# Mutating an antibody Fv against a Caenorhabditis nuclear receptor protein

The target is a nuclear receptor domain-containing protein from Caenorhabditis.

Target sequence: MSPAFEICTVCEVRANVELRYGAVCCNACRIFFYRNFRSLDFPSECQTPGQCHDNWKWCEYCHFKKCVSAGMRPPLKYFLER

Starting Fv, numbered sequentially along each chain: VH: QVQLKESGPGLVAPSQSLSITCTVSGFKLRFFEDHWVRQPPGKGLEWLGVILFIGLKSYNSALMSRVSISKDNSKSQVFLKMKSLQTDDTAMYYCARDHVFTDDEYRYARYWGQGTSVTVSS VL: QAVVTQESALTTSPGETVTLTCRSSTGAVTRSDYVNWVQEKPDHLFTGLIGGTSSRTPGVPARFSGSLIGDKAALTITGAQTEDEAIYFCALYANLIMVFGGGTKLTVL

The two are predicted to dock like this:
């Protein structure tokens, strides 16, 4: 009676996923993207250049890059609320 | 209204580098993507690359060793640099800015500059 | 890298409906390809018409519509006008990589 999980297109972890922000993503990546696209203090570059190949989840910039590369974009309503 | 204007050198000698500046005015939104595109005489469009407002970059794989895109958000400027130019790099060069929104009701808008001519000749 | 293919030329008449298509060498075109349509008029005047497959840029006449038809993206001009004579490019945009088609020269006679 195991629940059926699917692969998050951002982090590639098997989890409960839904289509949000234009990508099939897990809750963790969905929340991460939400927090980062709203931040006025958003990182403009990788915090650990050359060290993120296997550790990208610990870098906000590289994690966000994965989100955007998977097709995630902010919804229009948050754009209008700025 | 949104306006984009490219400013470049016009004439460049072979093997030298190209720098073009795109200045954007009338744009109030902070979520955008800026593209560089060129059109050689009598030919179609060739995409060079994109830079997102967050600094994330992606390049045409055939050109990525020679192309660099950067920006200065405080001046609303986007920069194209291209090295090792040859005569077949002669083209009109354009910047374009996209709004990209997603949720259940997508909206895209793309605004183009008028282009700047670059001729690579001795 | 995908090769994006368009009709090289099409001819229509004022008031007729014409459909331009955009095909990818890698498979069916989907909404994840974020298809864009761009119009080129004389003296290198480029206007974005459609983005995200079907979203009209503000100010673009309602006679322009974008869609997916079968395995292709399509730009439909319903009731073509003489001023619609232009070159039309499609572009696919996936994984932060954009690929333009070769362009369709539309003649309105």
């Amino acid at each position: 009676m195991s629940p059926a999980f699917e692969i998050c297109t951002v982090c590639e972890v098997r989890a409960n996923v839904e289509l949000r922000y234009g990508a099939v993503c897990c809750n963790a990546c969905r929340i991460f993207f939400y927090r980062n696209f709203r931040s006025l203090d958003f990182p403009s570059e990788c915090q650990t250049p050359g060290q993120c190949h296997d550790n990208w989840k610990w870098c906000e910039y590289c994690h966000f890059k994965k989100c955007v590369s998977a097709g995630m974009r902010p919804p229009l309503k948050y754009f209008l609320e700025r | 209204q949104v306006q984009l204007k490219e400013s470049g050198p016009g004439l460049v000698a072979p093997s030298q580098s190209l720098s073009i500046t795109c200045t954007v005015s009338g744009f109030k939104l902070r979520f955008f993507e800026d593209h560089w595109v060129r059109q050689p005489p009598g030919k179609g469009l060739e995409w060079l690359g994109v830079i997102l407002f967050i600094g994330l970059k992606s390049y045409n794989s055939a050109l990525m060793s020679r192309v660099s895109i950067s920006k200065d958000n405080s001046k609303s400027q986007v920069f194209l640099k291209m090295k090792s130019l040859q005569t077949d790099d002669t083209a009109m060069y354009y910047c374009a800015r996209d709004h990209v929104f997603t949720d259940d009701e997508y909206r895209y808008a793309r605004y183009w500059g008028q282009g700047t001519s670059v001729t690579v000749s001795s | 890298q995908a090769v994006v293919t368009q009709e090289s030329a099409l001819t229509t008449s004022p008031g007729e409906t014409v459909t331009l298509t955009c095909r990818s060498s890698t498979g069916a075109v989907t909404r994840s390809d974020y298809v864009n349509w761009v119009q080129e008029k004389p003296d290198h005047l480029f206007t974005g018409l459609i983005g995200g497959t079907s979203s009209r840029t503000p100010g673009v006449p309602a006679r322009f519509s974008g869609s997916l038809i079968g395995d292709k993206a399509a730009l439909t001009i319903t009731g073509a006008q003489t001023e619609d004579e232009a070159i039309y490019f499609c572009a696919l945009y996936a994984n932060l990589i954009m690929v333009f088609g070769g362009g369709t020269k539309l003649t309105v006679l």

All structures and effects on binding here are computed predictions, plausible but unmeasured.

1. Would mutating heavy-chain leucine 29 to serine and leucine 56 to threonine be expected to raise or lower binding? Leu29 in CDR-H1 touches target Phe79, and Leu56 in CDR-H2 touches target Lys65 and Val68. Lower it, most likely. No reliable pose emerges; lost hydrophobic contact at either site could be responsible.

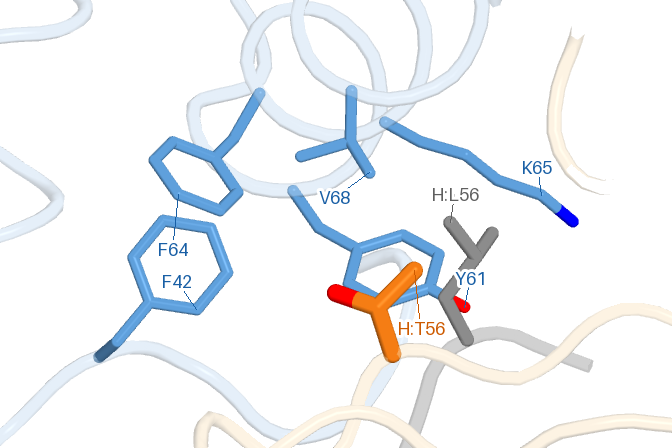
Heavy-chain leucine 56 (old side chain, gray) to threonine (new, orange), with target Tyr61, Lys65 and Val68 in blue. Each close-up shows one of several predicted models, with close polar atoms joined by dashes; the description keeps to bonds found in a majority of the models.

2. Does mutating heavy-chain leucine 29, which rests on target Phe79, to tyrosine make the association less stable? No, predicted stability is about the same. Tyr29 also rests on Phe79, so the ring seems to add little. The starting design remains the parent sequence.

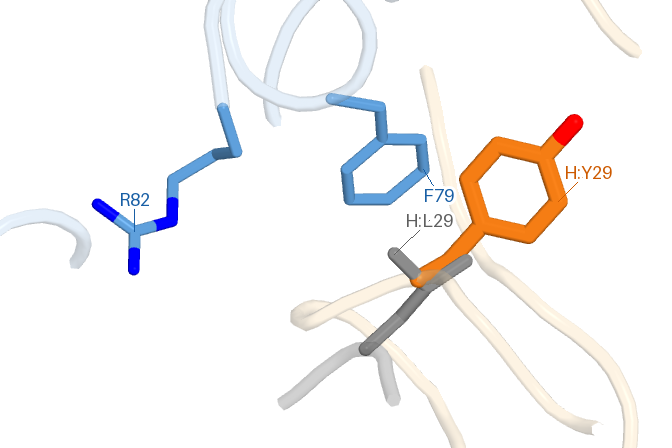
Heavy-chain leucine 29 to tyrosine, with target Phe79 and Arg82.

3. Is binding expected to be kept, gained or lost on mutating heavy-chain leucine 56 to aspartate and aspartate 103 to tryptophan? Leu56 meets target Lys65 and Val68, and Asp103 in CDR-H3 meets target Pro75. The variant is likely to lose binding. Its placement is uncertain, but a charge beside Val68 or a bulky ring beside Pro75 may fit poorly.

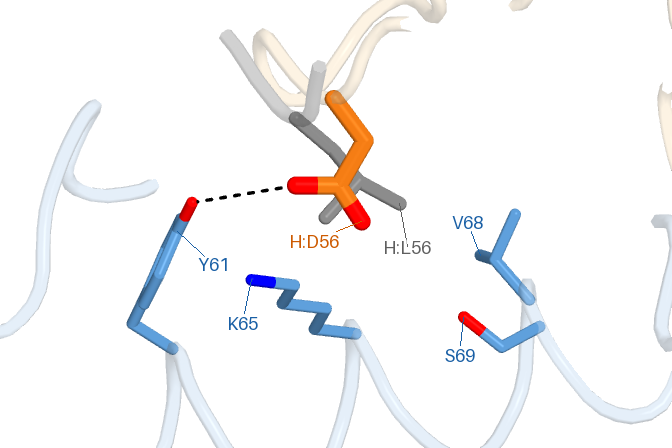
Heavy-chain leucine 56 to aspartate, with target Tyr61, Lys65 and Val68.

4. Suppose the budget covers only variants that improve binding. Does heavy-chain glycine 55 to asparagine with threonine 102 to isoleucine qualify? Gly55 grazes target Ser44, while Thr102 lies against target Tyr21 and Arg73 and shares a backbone hydrogen bond with Pro74. It qualifies; predicted binding goes up, and both mutations enter the parent sequence. Ile102 keeps those contacts and adds target Gly22 and Pro75, while Asn55 brushes target Tyr61. Fuller nonpolar packing may explain the gain, though neither mutation is tested alone.

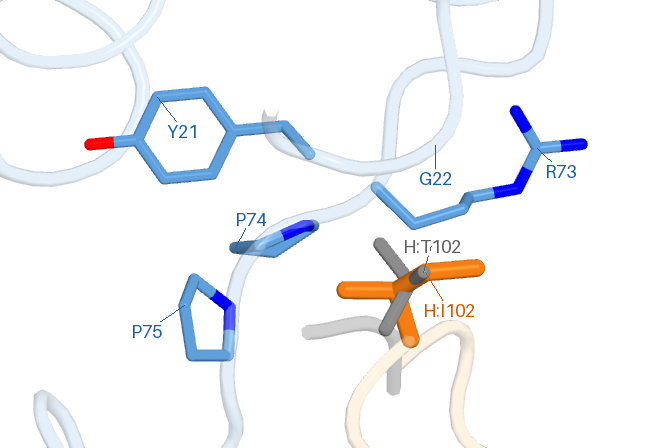
Heavy-chain threonine 102 to isoleucine, with target Tyr21, Gly22, Arg73, Pro74 and Pro75.

5. How well does the Fv bind after mutating heavy-chain isoleucine 54 to valine and valine 100 to glycine? Ile54 contacts target Phe42, Tyr61, Phe64, Lys65 and Val68, and Val100 contacts target Arg73. About as well as before, by prediction. Val54 retains only Phe42 and Phe64, and Gly100 hardly reaches the target. The pose shifts, however, and gains such as a salt bridge from heavy-chain Glu33 to target Arg73 may compensate. Neither mutation is kept.

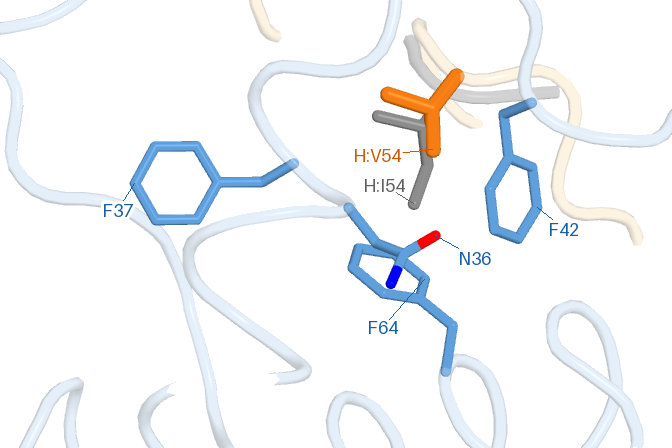
Heavy-chain isoleucine 54 to valine, the old binder overlaid on the new pose, with target Phe42 and Phe64.

6. If we mutate heavy-chain isoleucine 102 to leucine and tyrosine 106 to leucine, does the Fv hold on any differently? Ile102 touches target Tyr21, Gly22 and Arg73 through Pro75; Tyr106 has no lasting contact. Not really; the predicted hold is similar, and the parent sequence stands. Leu102 loses Pro75 but preserves the rest, suggesting that either aliphatic shape fits. Leu106 also stays free of the target.

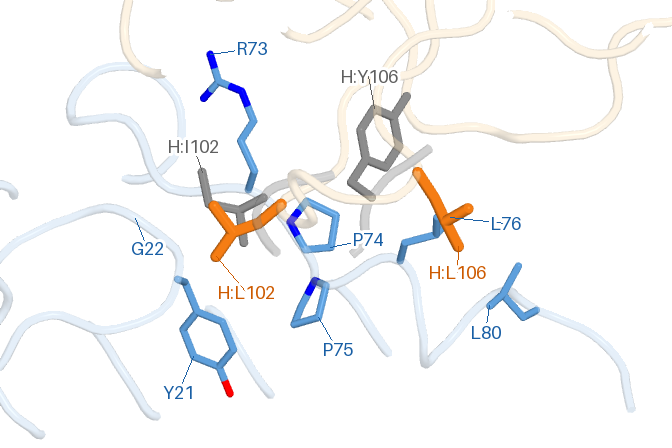
Heavy-chain isoleucine 102 and tyrosine 106 to leucine, with target Tyr21, Arg73, Pro75 and Leu76.

7. Would mutating heavy-chain leucine 29, now only skimming target Phe79, to valine be expected to raise or lower binding? Neither, most likely, and the mutation is dropped. Val29 makes no persistent contact, so that light touch appears dispensable.

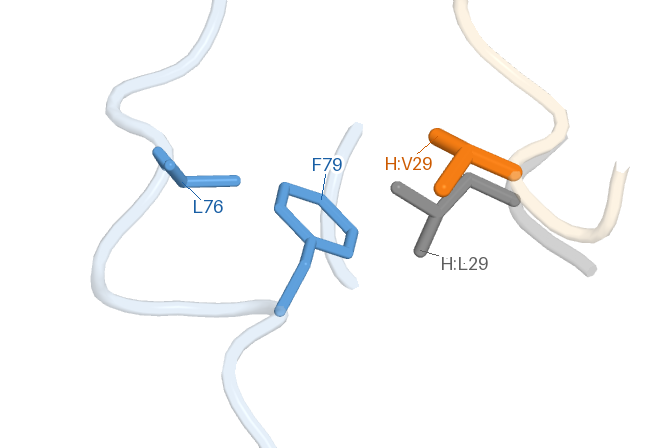
Heavy-chain leucine 29 to valine, with target Leu76 and Phe79.

8. Does mutating heavy-chain phenylalanine 31 to methionine make the association less stable? This CDR-H1 ring sits among target Phe37, Pro74 and Phe79. Yes, predicted stability falls. Met31 keeps Pro74 and Phe79 but loses Phe37, and heavy-chain Ile102 slips off target Gly22. A flexible chain probably fills this ring-lined site less well than an aromatic group.

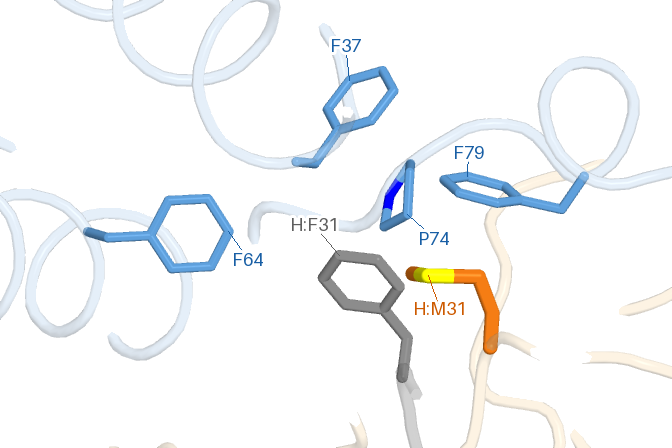
Heavy-chain phenylalanine 31 to methionine, with target Phe37, Pro74 and Phe79.

9. Should we expect heavy-chain aspartate 103 to tyrosine to keep, gain or lose binding? Asp103 touches target Pro75 and hydrogen-bonds to the backbone of target Leu76. It is expected to lose binding. Tyr103 sustains neither contact, perhaps because a long phenol cannot stand in for a short hydrogen-bond acceptor.

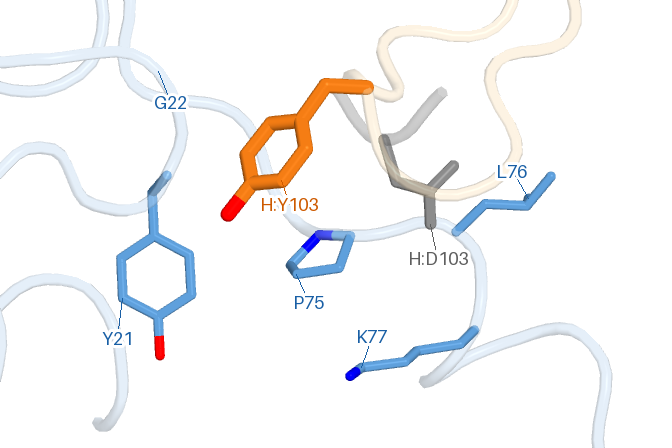
Heavy-chain aspartate 103 to tyrosine, with target Pro75, Leu76 and Lys77.

10. If only improvements are worth making, does heavy-chain phenylalanine 31 to methionine with aspartate 103 to tryptophan qualify? Phe31 contacts target Phe37, Pro74 and Phe79, and Asp103 contacts target Pro75 and Leu76. It does not; predicted binding goes down. There is no dependable pose to inspect, but the loss agrees with trials 8 and 9.

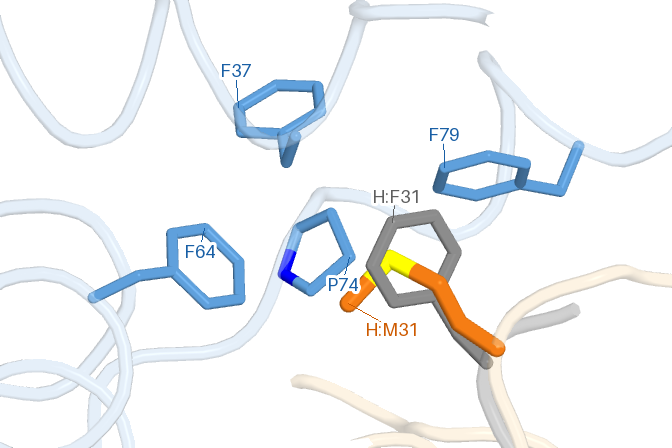
Heavy-chain phenylalanine 31 to methionine, with target Phe37, Phe64, Pro74 and Phe79.

11. How well does the Fv bind after mutating heavy-chain phenylalanine 101 to glutamate and isoleucine 102 to threonine? Phe101 in CDR-H3 covers target Pro74, Leu76 and Phe79, and Ile102 covers the adjoining patch around target Tyr21 and Arg73. Far less well, by prediction. The complex cannot be modelled with confidence. Both mutations make the loop more polar, which may weaken its packing.

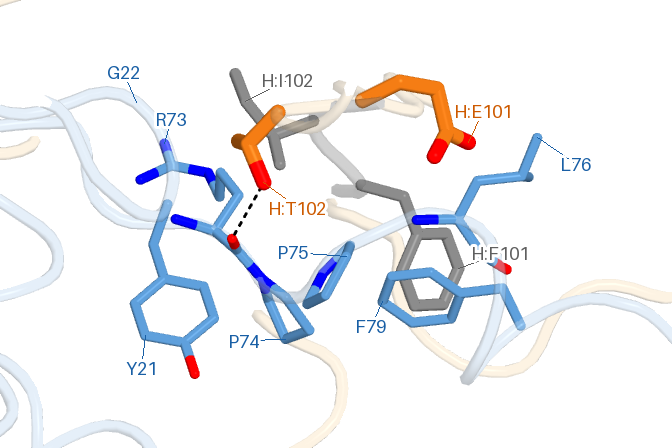
Heavy-chain phenylalanine 101 to glutamate and isoleucine 102 to threonine, with target Tyr21, Pro74, Leu76 and Phe79.

12. If we mutate only heavy-chain phenylalanine 101 to glutamate, at its site on target Pro74, Leu76 and Phe79, does the hold change? Yes, the predicted hold is far weaker. Again no trustworthy pose results. This mutation suffices for a large loss, probably because a carboxylate replaces a ring on a nonpolar surface.

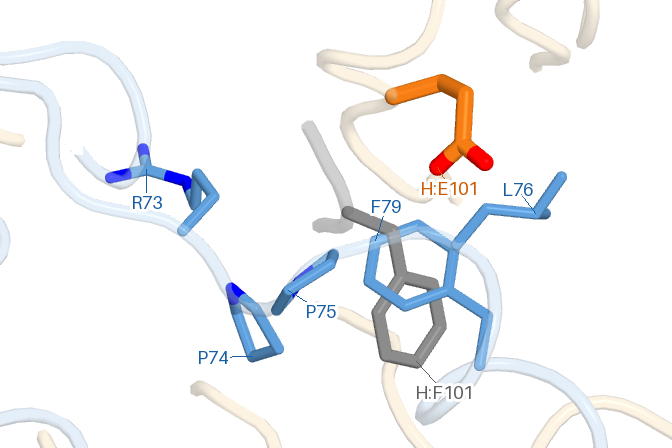
Heavy-chain phenylalanine 101 to glutamate, with target Pro74, Leu76 and Phe79.

13. Would mutating heavy-chain isoleucine 54 to lysine be expected to raise or lower binding? Ile54 lies against target Phe42, Tyr61, Phe64, Lys65 and Val68. Raise it, most likely, and Lys54 joins the parent sequence. In a shifted pose, it runs along target Phe37, Phe42 and Phe64 and hydrogen-bonds to the backbones of target Asn36 and Ser39. Its hydrocarbon stem seems to suit the rings while its amine reaches carbonyls. Heavy-chain Glu33 also gains a salt bridge to target Arg73, so the shift itself may contribute.

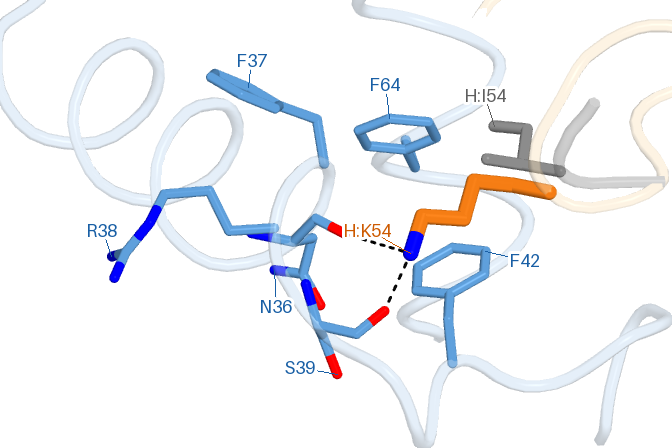
Heavy-chain isoleucine 54 to lysine, the old binder overlaid on the new pose, with target Asn36, Phe37, Ser39, Phe42 and Phe64.

14. Does mutating heavy-chain leucine 56 to tyrosine and valine 100 to isoleucine make the association less stable? Leu56 meets a target helix at Tyr61, Phe64, Lys65 and Val68, and Val100 meets target Arg73. Yes, predicted stability drops sharply. Ile100 still touches Arg73, while Tyr56 gains a hydrogen bond to the Tyr61 backbone but loses Val68. Heavy-chain Phe53 loses target Val68 and Pro74, suggesting that added bulk at either site disturbs nearby packing.

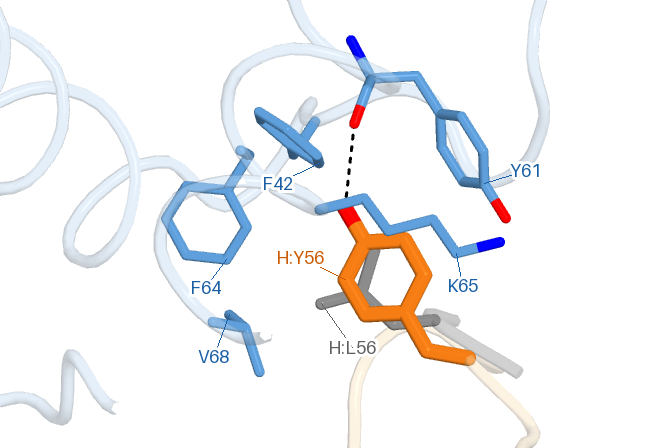
Heavy-chain leucine 56 to tyrosine, with target Tyr61, Phe64, Lys65 and Val68.

15. Is heavy-chain leucine 56 to isoleucine with light-chain tyrosine 34 to arginine expected to keep, gain or lose binding? Leu56 has the same helix contacts, and Tyr34 in CDR-L1 grazes target Gly22 and Gly71. A gain is predicted, and both mutations enter the parent sequence. Arg34 hydrogen-bonds to the backbone of target Ala70. Ile56 keeps target Tyr61, Phe64 and Lys65 while heavy-chain Leu52 picks up Val68, and heavy-chain Arg30 gains a backbone hydrogen bond with target Phe79. The new bonds may help, but the credit cannot be divided between the mutations.

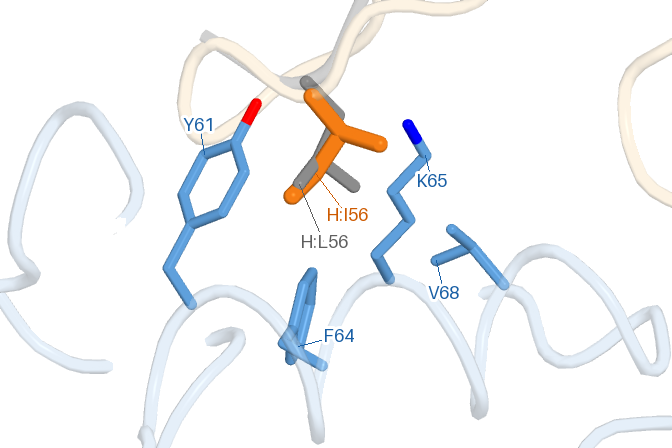
Heavy-chain leucine 56 to isoleucine, with target Tyr61, Phe64, Lys65 and Val68.

16. With a budget only for improvements, does light-chain tyrosine 93 to phenylalanine with asparagine 95 to serine qualify? These CDR-L3 residues lightly touch target Arg73 and Ser69, respectively. It does not; predicted binding is flat, and neither is kept. The replacements make the same faint contacts, which presumably contribute little.

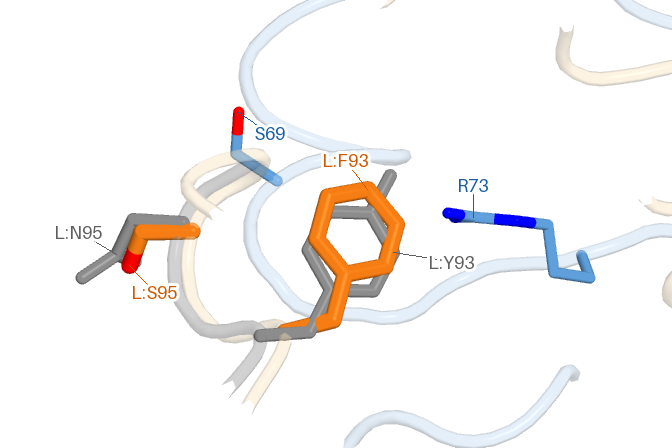
Light-chain tyrosine 93 to phenylalanine and asparagine 95 to serine, with target Ser69 and Arg73.

17. How well does the Fv bind after mutating heavy-chain phenylalanine 31 to tyrosine and lysine 54 to glycine? Phe31 touches target Phe37, Pro74, Tyr78 and Phe79, and Lys54 retains its contacts from trial 13. The prediction is about as well as before, so the parent sequence stays. Tyr31 keeps Pro74 and Phe79, while Gly54 makes only glancing contacts. New packing by heavy-chain Phe101 and Arg107 along target Pro74 to Leu76 may offset the losses.

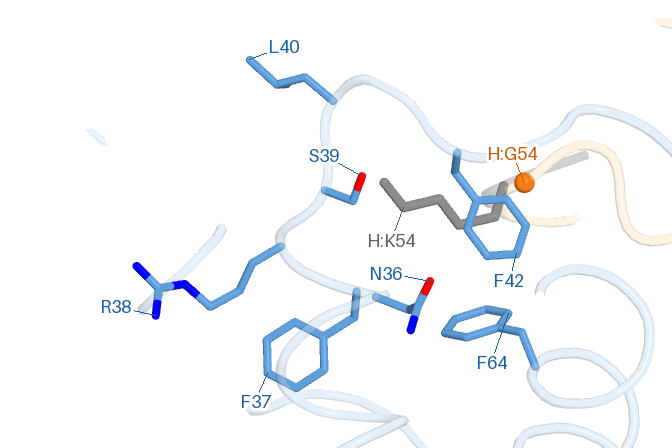
Heavy-chain lysine 54 to glycine, with target Asn36, Phe37, Ser39, Phe42 and Phe64.

18. If we mutate heavy-chain tyrosine 106, which has no lasting target contact, to glycine, does the hold change? Yes, the predicted hold weakens. Gly106 is equally detached, and heavy-chain Arg30 loses its contacts with target Phe79. Local contacts do not explain this. Since leucine is tolerated in trial 6, a sizeable side chain may help CDR-H3 keep its shape.

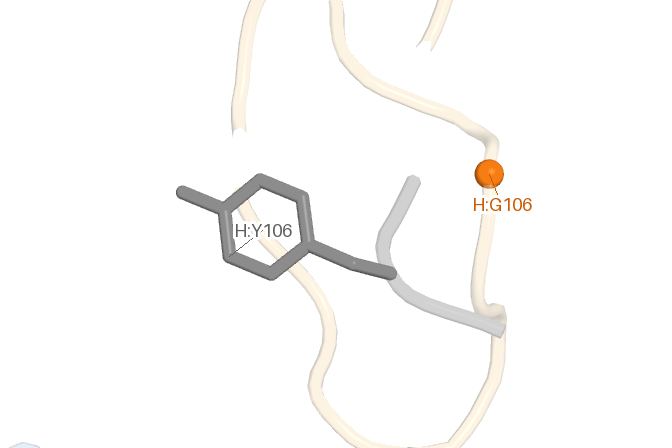
Heavy-chain tyrosine 106 to glycine, the old binder overlaid on the new pose, with no target residue near enough to show.

The best design comes from trial 15 and carries heavy-chain Lys54, Asn55, Ile56 and Ile102 with light-chain Arg34. It is predicted to bind far better than the start, with moderate confidence in the modelled interface.

Final sequence: VH: QVQLKESGPGLVAPSQSLSITCTVSGFKLRFFEDHWVRQPPGKGLEWLGVILFKNIKSYNSALMSRVSISKDNSKSQVFLKMKSLQTDDTAMYYCARDHVFIDDEYRYARYWGQGTSVTVSS VL: QAVVTQESALTTSPGETVTLTCRSSTGAVTRSDRVNWVQEKPDHLFTGLIGGTSSRTPGVPARFSGSLIGDKAALTITGAQTEDEAIYFCALYANLIMVFGGGTKLTVL

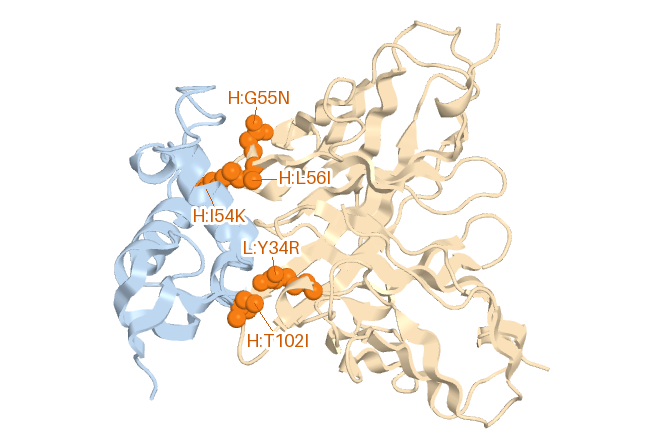
The final complex, with the target pale blue, the binder pale orange and the mutated side chains as orange spheres.

The predictions favor an interface carried mainly by the heavy chain. Aromatic rings at heavy-chain 31 and 101 suit the target surface around Pro74 and Phe79, and isoleucine or leucine at heavy-chain 102 suits target Tyr21 and Arg73. Lysine outperforms isoleucine at heavy-chain 54, combining packing with hydrogen bonds to the target backbone, although glycine paired with Tyr31 does about as well. On the evidence of paired mutations, they also favor a medium aliphatic residue at heavy-chain 56 against the target helix, asparagine at heavy-chain 55 near target Ser44, and arginine at light-chain 34 reaching target Ala70.

In the heavy chain, the predictions disfavor glutamate at 101 most clearly, along with methionine at 31, large aromatics replacing Asp103, and glycine at 106. Threonine, aspartate and tyrosine at 56 are also suspect, though each appears only alongside another mutation.